Substitutions in a nanobody against a Pseudomonas HIT domain-containing protein

The target is a HIT domain-containing protein from Pseudomonas: MFALDSRLQQDTLPVGDFPLCRLVLMNDAQYPWFILVPRRDEISELFQLDTDDQQQLWQETTALAEMLKDTFGADKMNVATLGNMVSQLHMHVIVRRCGFHADSDTHSTHIRTV

The starting nanobody, numbered sequentially along its chain, is: QVQLQESGGGLVMTGGSLRLSCAVSGRTSSRYAIAWFRQAPGKEREFVSGMLLSVDLTYSADSVKDRFTISRDKTKNTVYLQMNSLKPEDTAVYYCAAGRSFLGLFRPTEKWYDYWGQGTQVTVSS

All structures and binding effects described here are computed predictions, and none has been measured.

The first mutant, S54->L in CDR2, scores below the starting design, which remains the reference. The serine has no consistent contact with the target, whereas the leucine rests against M67 on a target helix. Two hydrophobic side chains meeting would normally be favorable, so the contacts do not explain the drop.

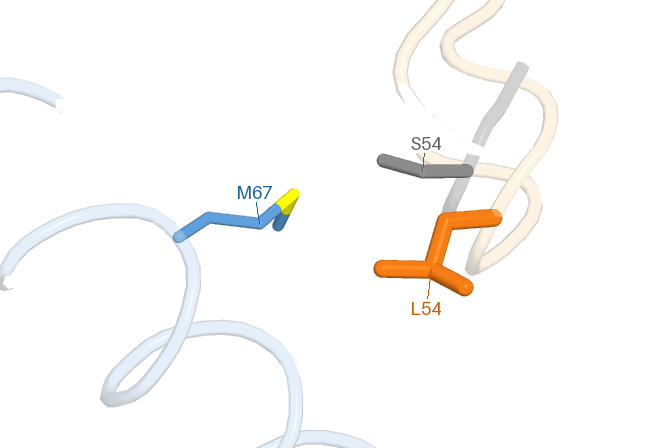
S54->L beside target M67, with the old side chain in gray, the new one in orange and target residues in blue. Here and below, any dashes link polar atoms that lie close in one sampled model; only those that persist from model to model count as bonds in the text.

L57->I/F106->L scores far below the reference. In CDR2, L57 normally lies across target G16, D17, F18 and L23, while F106 in CDR3 covers the target's strand residues V15 and L25. The mutant cannot be placed reliably on the target. Both replacements are hydrophobic, so shape or size probably matters, though either substitution could be responsible.

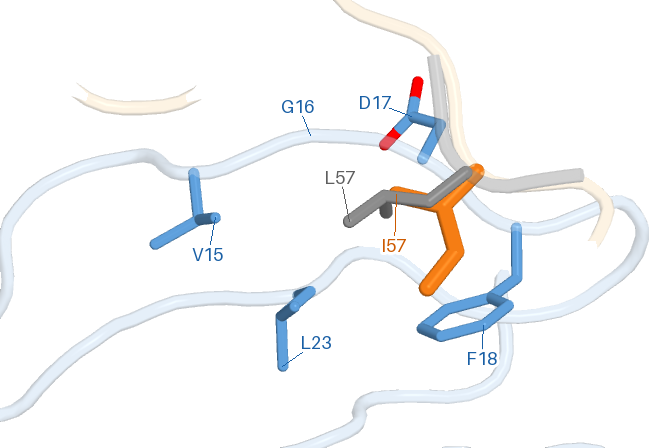
L57->I, overlaid on the reference pose, with target V15, G16, D17, F18 and L23.

With L57->Q/F102->Y, the nanobody is expected to be a much weaker binder, and its position is again uncertain. F102 in CDR3 ordinarily sits among target V15, F34 and M67. Both substitutions bring polar groups to largely nonpolar contacts, where shedding water could be costly, but their effects cannot be separated.

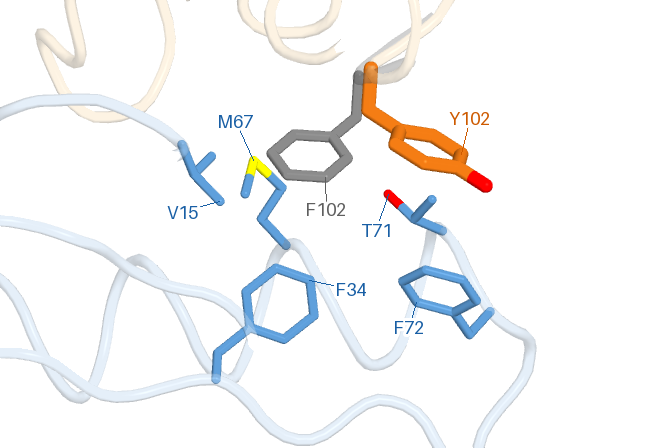
F102->Y, overlaid on the reference pose, with target V15, F34, M67, T71 and F72.

F102->V alone is inferior by the score. The valine gives up target V15, F34 and M67 and leans on T71 of the helix. It is probably too short to bridge the target's strands and helix as the phenyl ring does.

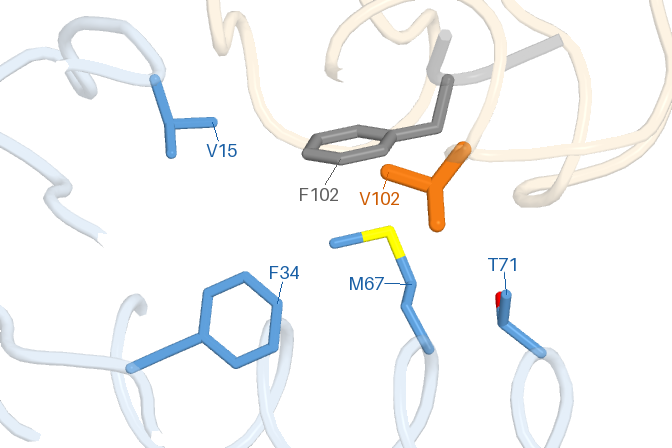
F102->V with target V15, F34, M67 and T71.

Y59->E, in CDR2, scores far below the reference. The tyrosine lies over V15 and G16 of a target strand, and with glutamate no dependable binding geometry emerges. Glycine leaves the backbone exposed for a flat ring to cover. A carboxylate is likely a poor stand-in, particularly with the acidic target D17 nearby.

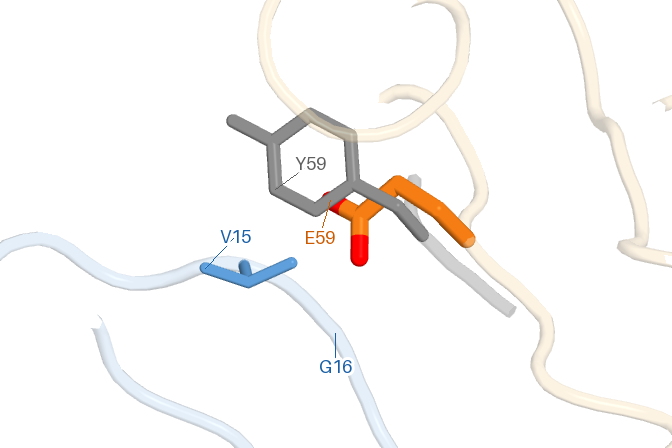
Y59->E with target V15 and G16.

The pair L52->H/F102->Y is expected to be a weaker binder than the reference. H52 in CDR2 keeps the leucine's contact with target M67, but Y102 trades V15, F34 and M67 for T71. The nanobody's F106 also moves from target L25 to F34. Added polarity may disturb this hydrophobic patch, although neither substitution can be singled out.

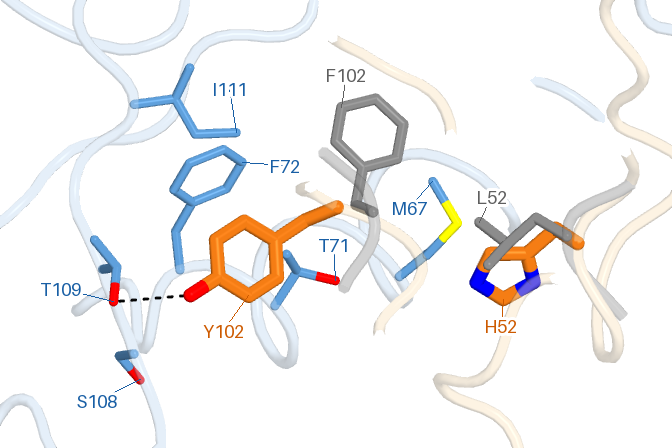
F102->Y and L52->H, with the old binder overlaid on the new pose, near target M67, T71 and F72.

R31->Y/F102->Y is far inferior by the score. R31 in CDR1 lies against D70 of the target helix and forms a salt bridge with it, which tyrosine cannot do. This mutant has no trustworthy placement. Since the previous one was still placed with Y102, suspicion falls on the lost arginine, but the pair does not prove it.

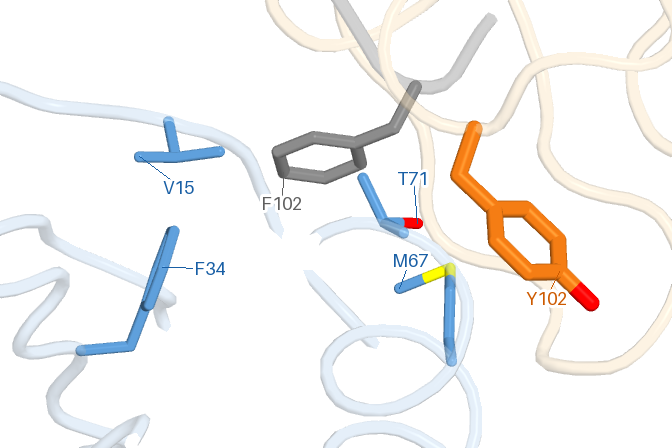
F102->Y with target V15, F34, M67 and T71.

V55->L/F106->I scores above the reference and replaces it. In CDR2, L55 keeps the valine's contacts with target F18 and A63 and extends to M67, while I106 meets F34 in place of V15 and L25. The nanobody's F102 picks up target L68, and its L52 lets go of M67. The hydrophobic surfaces seem to fit together better, with the credit belonging to the pair.

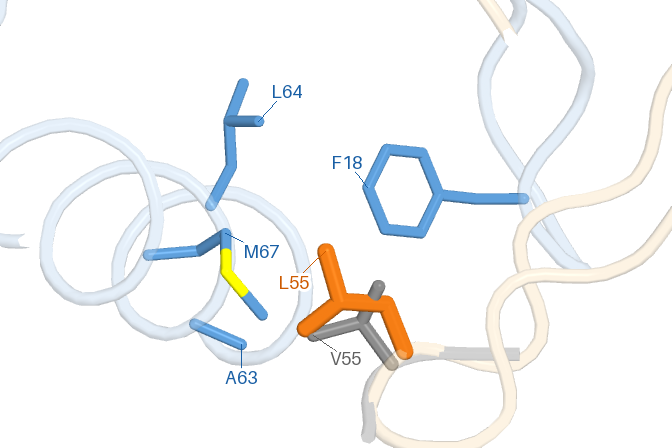
V55->L with target F18, A63, L64 and M67.

On this new background, L57->Y/F102->Y scores far below the reference. The reference has L57 on target G16, D17, F18 and L23, and F102 on F34, L68 and T71, but the mutant's contacts cannot be assigned with confidence. Tyrosine may be too bulky or polar at either site. Every replacement of L57 so far has fared badly, though always alongside a second substitution.

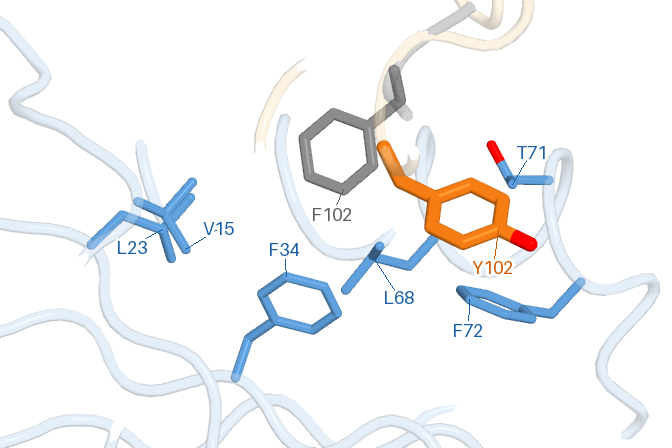
F102->Y with target V15, L23, F34, L68, T71 and F72.

F102->N is expected to give a weaker binder. The asparagine leaves target F34 and L68 and only grazes T71, and the nanobody shifts. Its Y59 loses target V15 and its I106 loses F34, while its L103 finds F72. A small amide apparently cannot anchor CDR3 on this nonpolar surface.

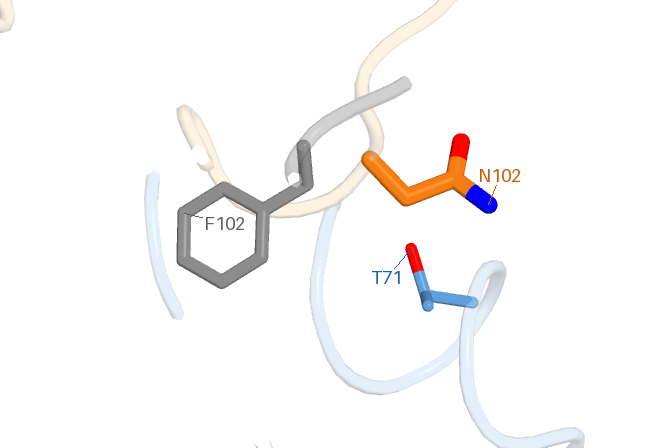
F102->N beside target T71, with the old binder overlaid on the new pose.

F102->I scores about level with the reference and is not kept. Of target F34, L68 and T71, isoleucine retains only L68. Elsewhere, the nanobody's L52 regains target M67 and I106 reaches V15, but the R31 salt bridge to D70 is lost. These changes may offset each other, and they suggest that a sizeable aliphatic group can stand in for the ring.

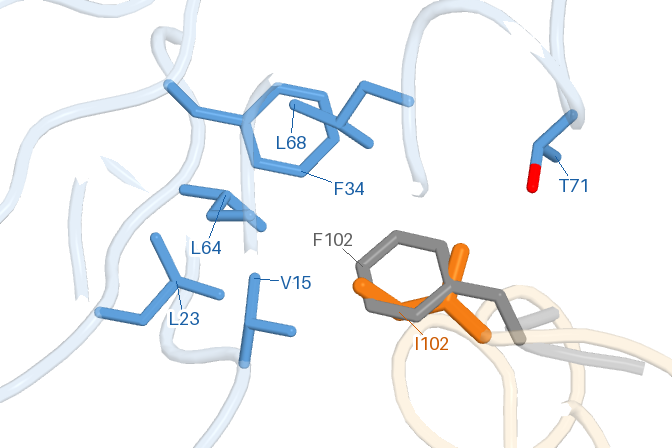
F102->I with target V15, L23, F34, L64, L68 and T71.

R31->V falls far below the reference in score. Valine has neither the charge nor the reach to pair with target D70, and the modelled complex becomes unreliable. This single substitution points to the arginine as an important anchor, even though the preceding mutant held its score without the salt bridge itself.

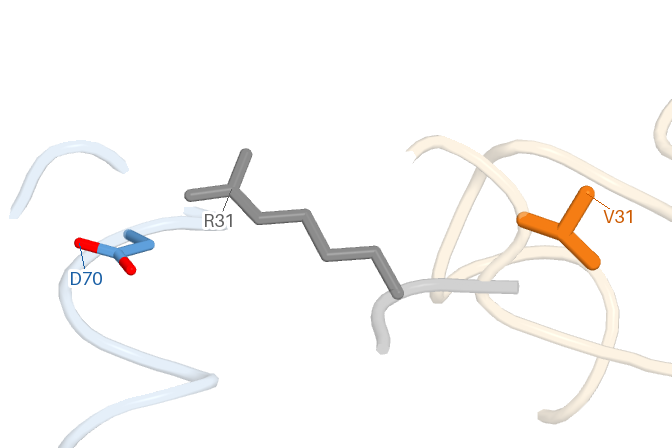
R31->V, overlaid on the reference pose, with target D70.

S54->L, now made with L55 and I106 present, is superior by the score and becomes the reference. The serine only brushes target M67, whereas the leucine covers both A63 and M67. The nanobody's L55 moves from those two residues to E60, L52 regains M67, F102 gains V15, and D56 leaves P19. The same substitution lowered the starting design's score, so its value depends on context, perhaps because L54 and L55 can now share out the helix surface.

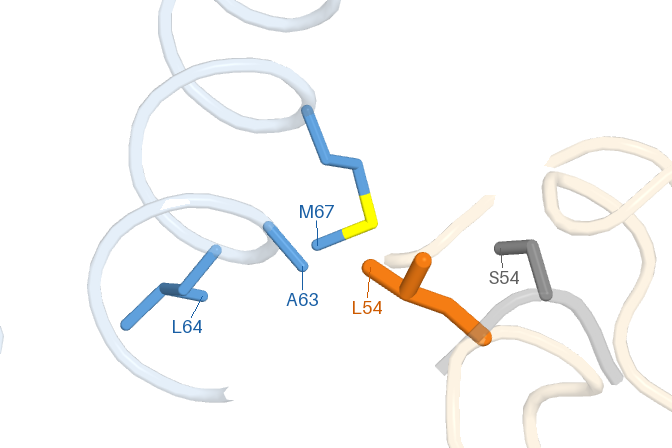
S54->L with target A63, L64 and M67.

L103->R in CDR3 is expected to make a stronger binder, and it is carried forward as the reference. The leucine makes only a glancing contact with target F72, and the arginine has no persistent partner. The nanobody's I106 gains target L25, while Y59 loses G16 and F102 loses V15 and L23. These contacts do not explain the gain, though a charged side chain may suit a mostly exposed position on a loop facing an acidic target.

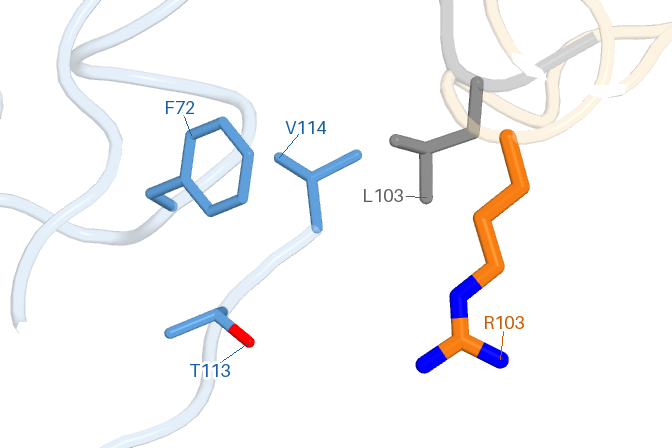
L103->R with target F72, T113 and V114.

Y32->W, in CDR1, is inferior to the reference by the score. Neither ring makes lasting contact with the target, and the nanobody's Y59 even recovers target V15 and G16. The cause is not evident at the interface, but the larger ring might disturb the loop that presents R31.

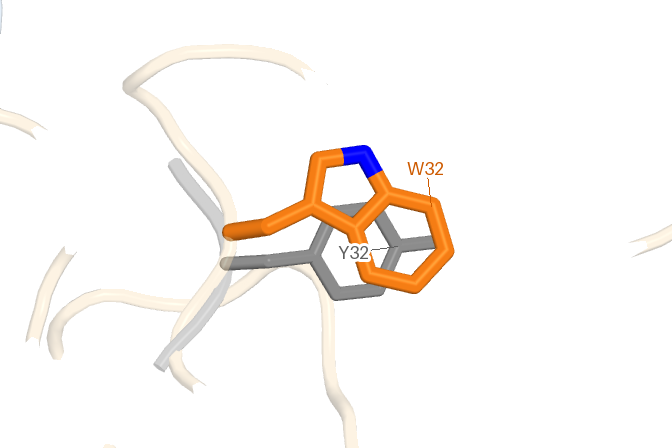
Y32->W, with no target residue close enough to be drawn.

For L54->I, the prediction is a much weaker binder. Isoleucine touches the same target residues, A63 and M67. The nanobody loses the contact between I106 and target L25, yet R31 gains a salt bridge to E66, L55 reaches Q59 and R103 meets F72. Little here accounts for so large a drop. Branching next to the backbone may strain CDR2 or fit the helix less well.

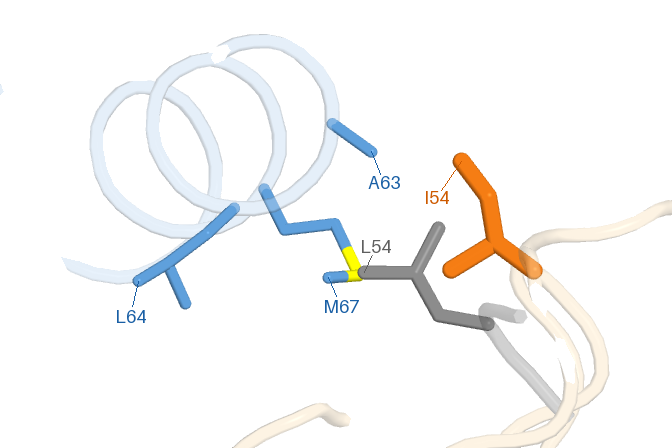
L54->I with target A63, L64 and M67.

D56->S in CDR2 leaves the score essentially unchanged, and the reference stands. Aspartate and serine both only skim target D17 and P19, and the nanobody's F102 adds a contact with T71. Position 56 appears peripheral, with little depending on its charge.

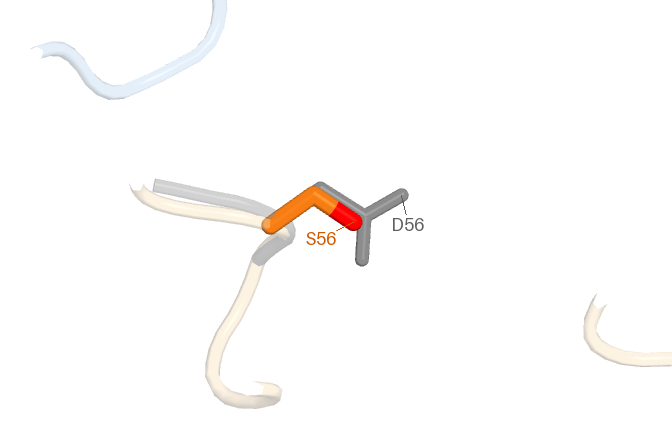
D56->S, with no target residue close enough to be drawn.

R31->S scores far below the reference. The arginine's packing and salt bridge with target D70 give way to a complex with no well-defined arrangement. A short polar side chain thus does no better than valine, which suggests that the site needs length, positive charge or both.

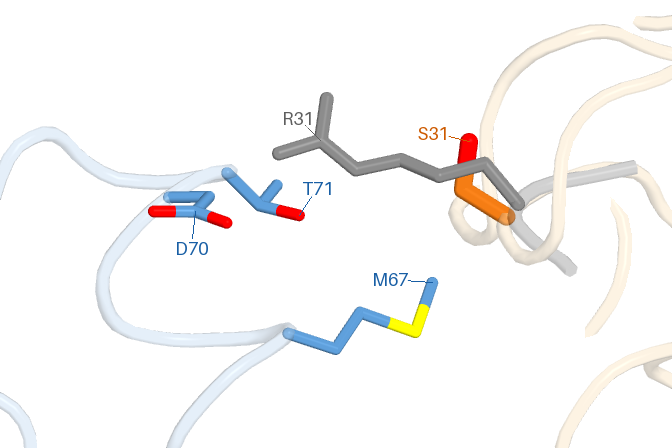
R31->S, overlaid on the reference pose, with target M67, D70 and T71.

F102->N, made on the current reference, is far inferior by the score. The phenylalanine sits against target F34, M67 and L68. Asparagine keeps M67 and lies against T71, hydrogen-bonding to it, while the nanobody's I106 takes up F34. The hydrogen bond apparently cannot repay the loss of the buried ring.

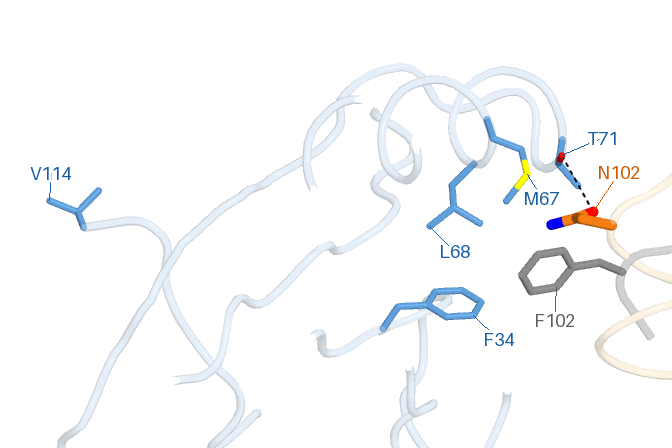
F102->N with target F34, M67, L68, T71 and V114.

The best design overall carries S54->L/V55->L/L103->R/F106->I. It scores far above the starting nanobody, and its interface is predicted with confidence. Its sequence is: QVQLQESGGGLVMTGGSLRLSCAVSGRTSSRYAIAWFRQAPGKEREFVSGMLLLLDLTYSADSVKDRFTISRDKTKNTVYLQMNSLKPEDTAVYYCAAGRSFRGLIRPTEKWYDYWGQGTQVTVSS

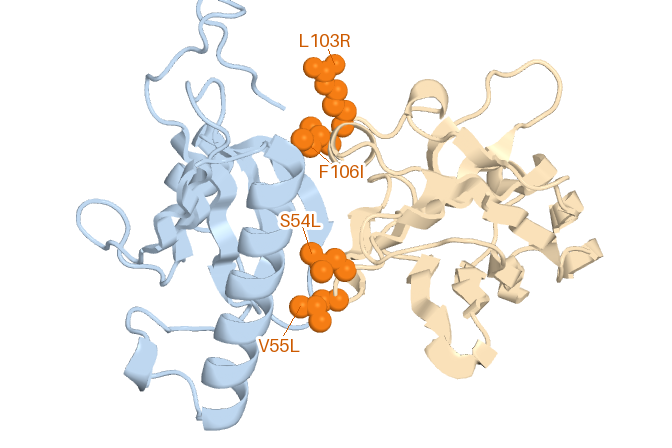
The final complex, with the target in pale blue, the nanobody in pale orange and the side chains that differ from the start as orange spheres.

The predictions favor a binder that covers the hydrophobic surface between this target's helix and strands. CDR2 does much of this with leucines: L52 on target M67, L54 on A63 and M67, L55 on F18, E60 and A63, and L57 on G16, D17, F18 and L23. Beside them, the nanobody's T58 makes a backbone-to-backbone hydrogen bond with target D17. From CDR3, position 102 needs a large nonpolar side chain against target F34, M67 and L68, with phenylalanine and isoleucine scoring alike where compared, and I106 covers target L25. In CDR1, arginine at 31 is favored for pairing with target D70. At the margins, nanobody position 56 accepts aspartate or serine, and 103 does better with arginine than leucine.

The substitutions to avoid in the nanobody, by these predictions, are uncharged residues at 31, small or polar ones at 102, glutamate at 59, tryptophan at 32 and isoleucine at 54. L57 is best left alone, though the evidence comes only from double mutants. Extra contacts do not ensure a better score, and leucine at 54 is favored only once L55 and I106 are in place.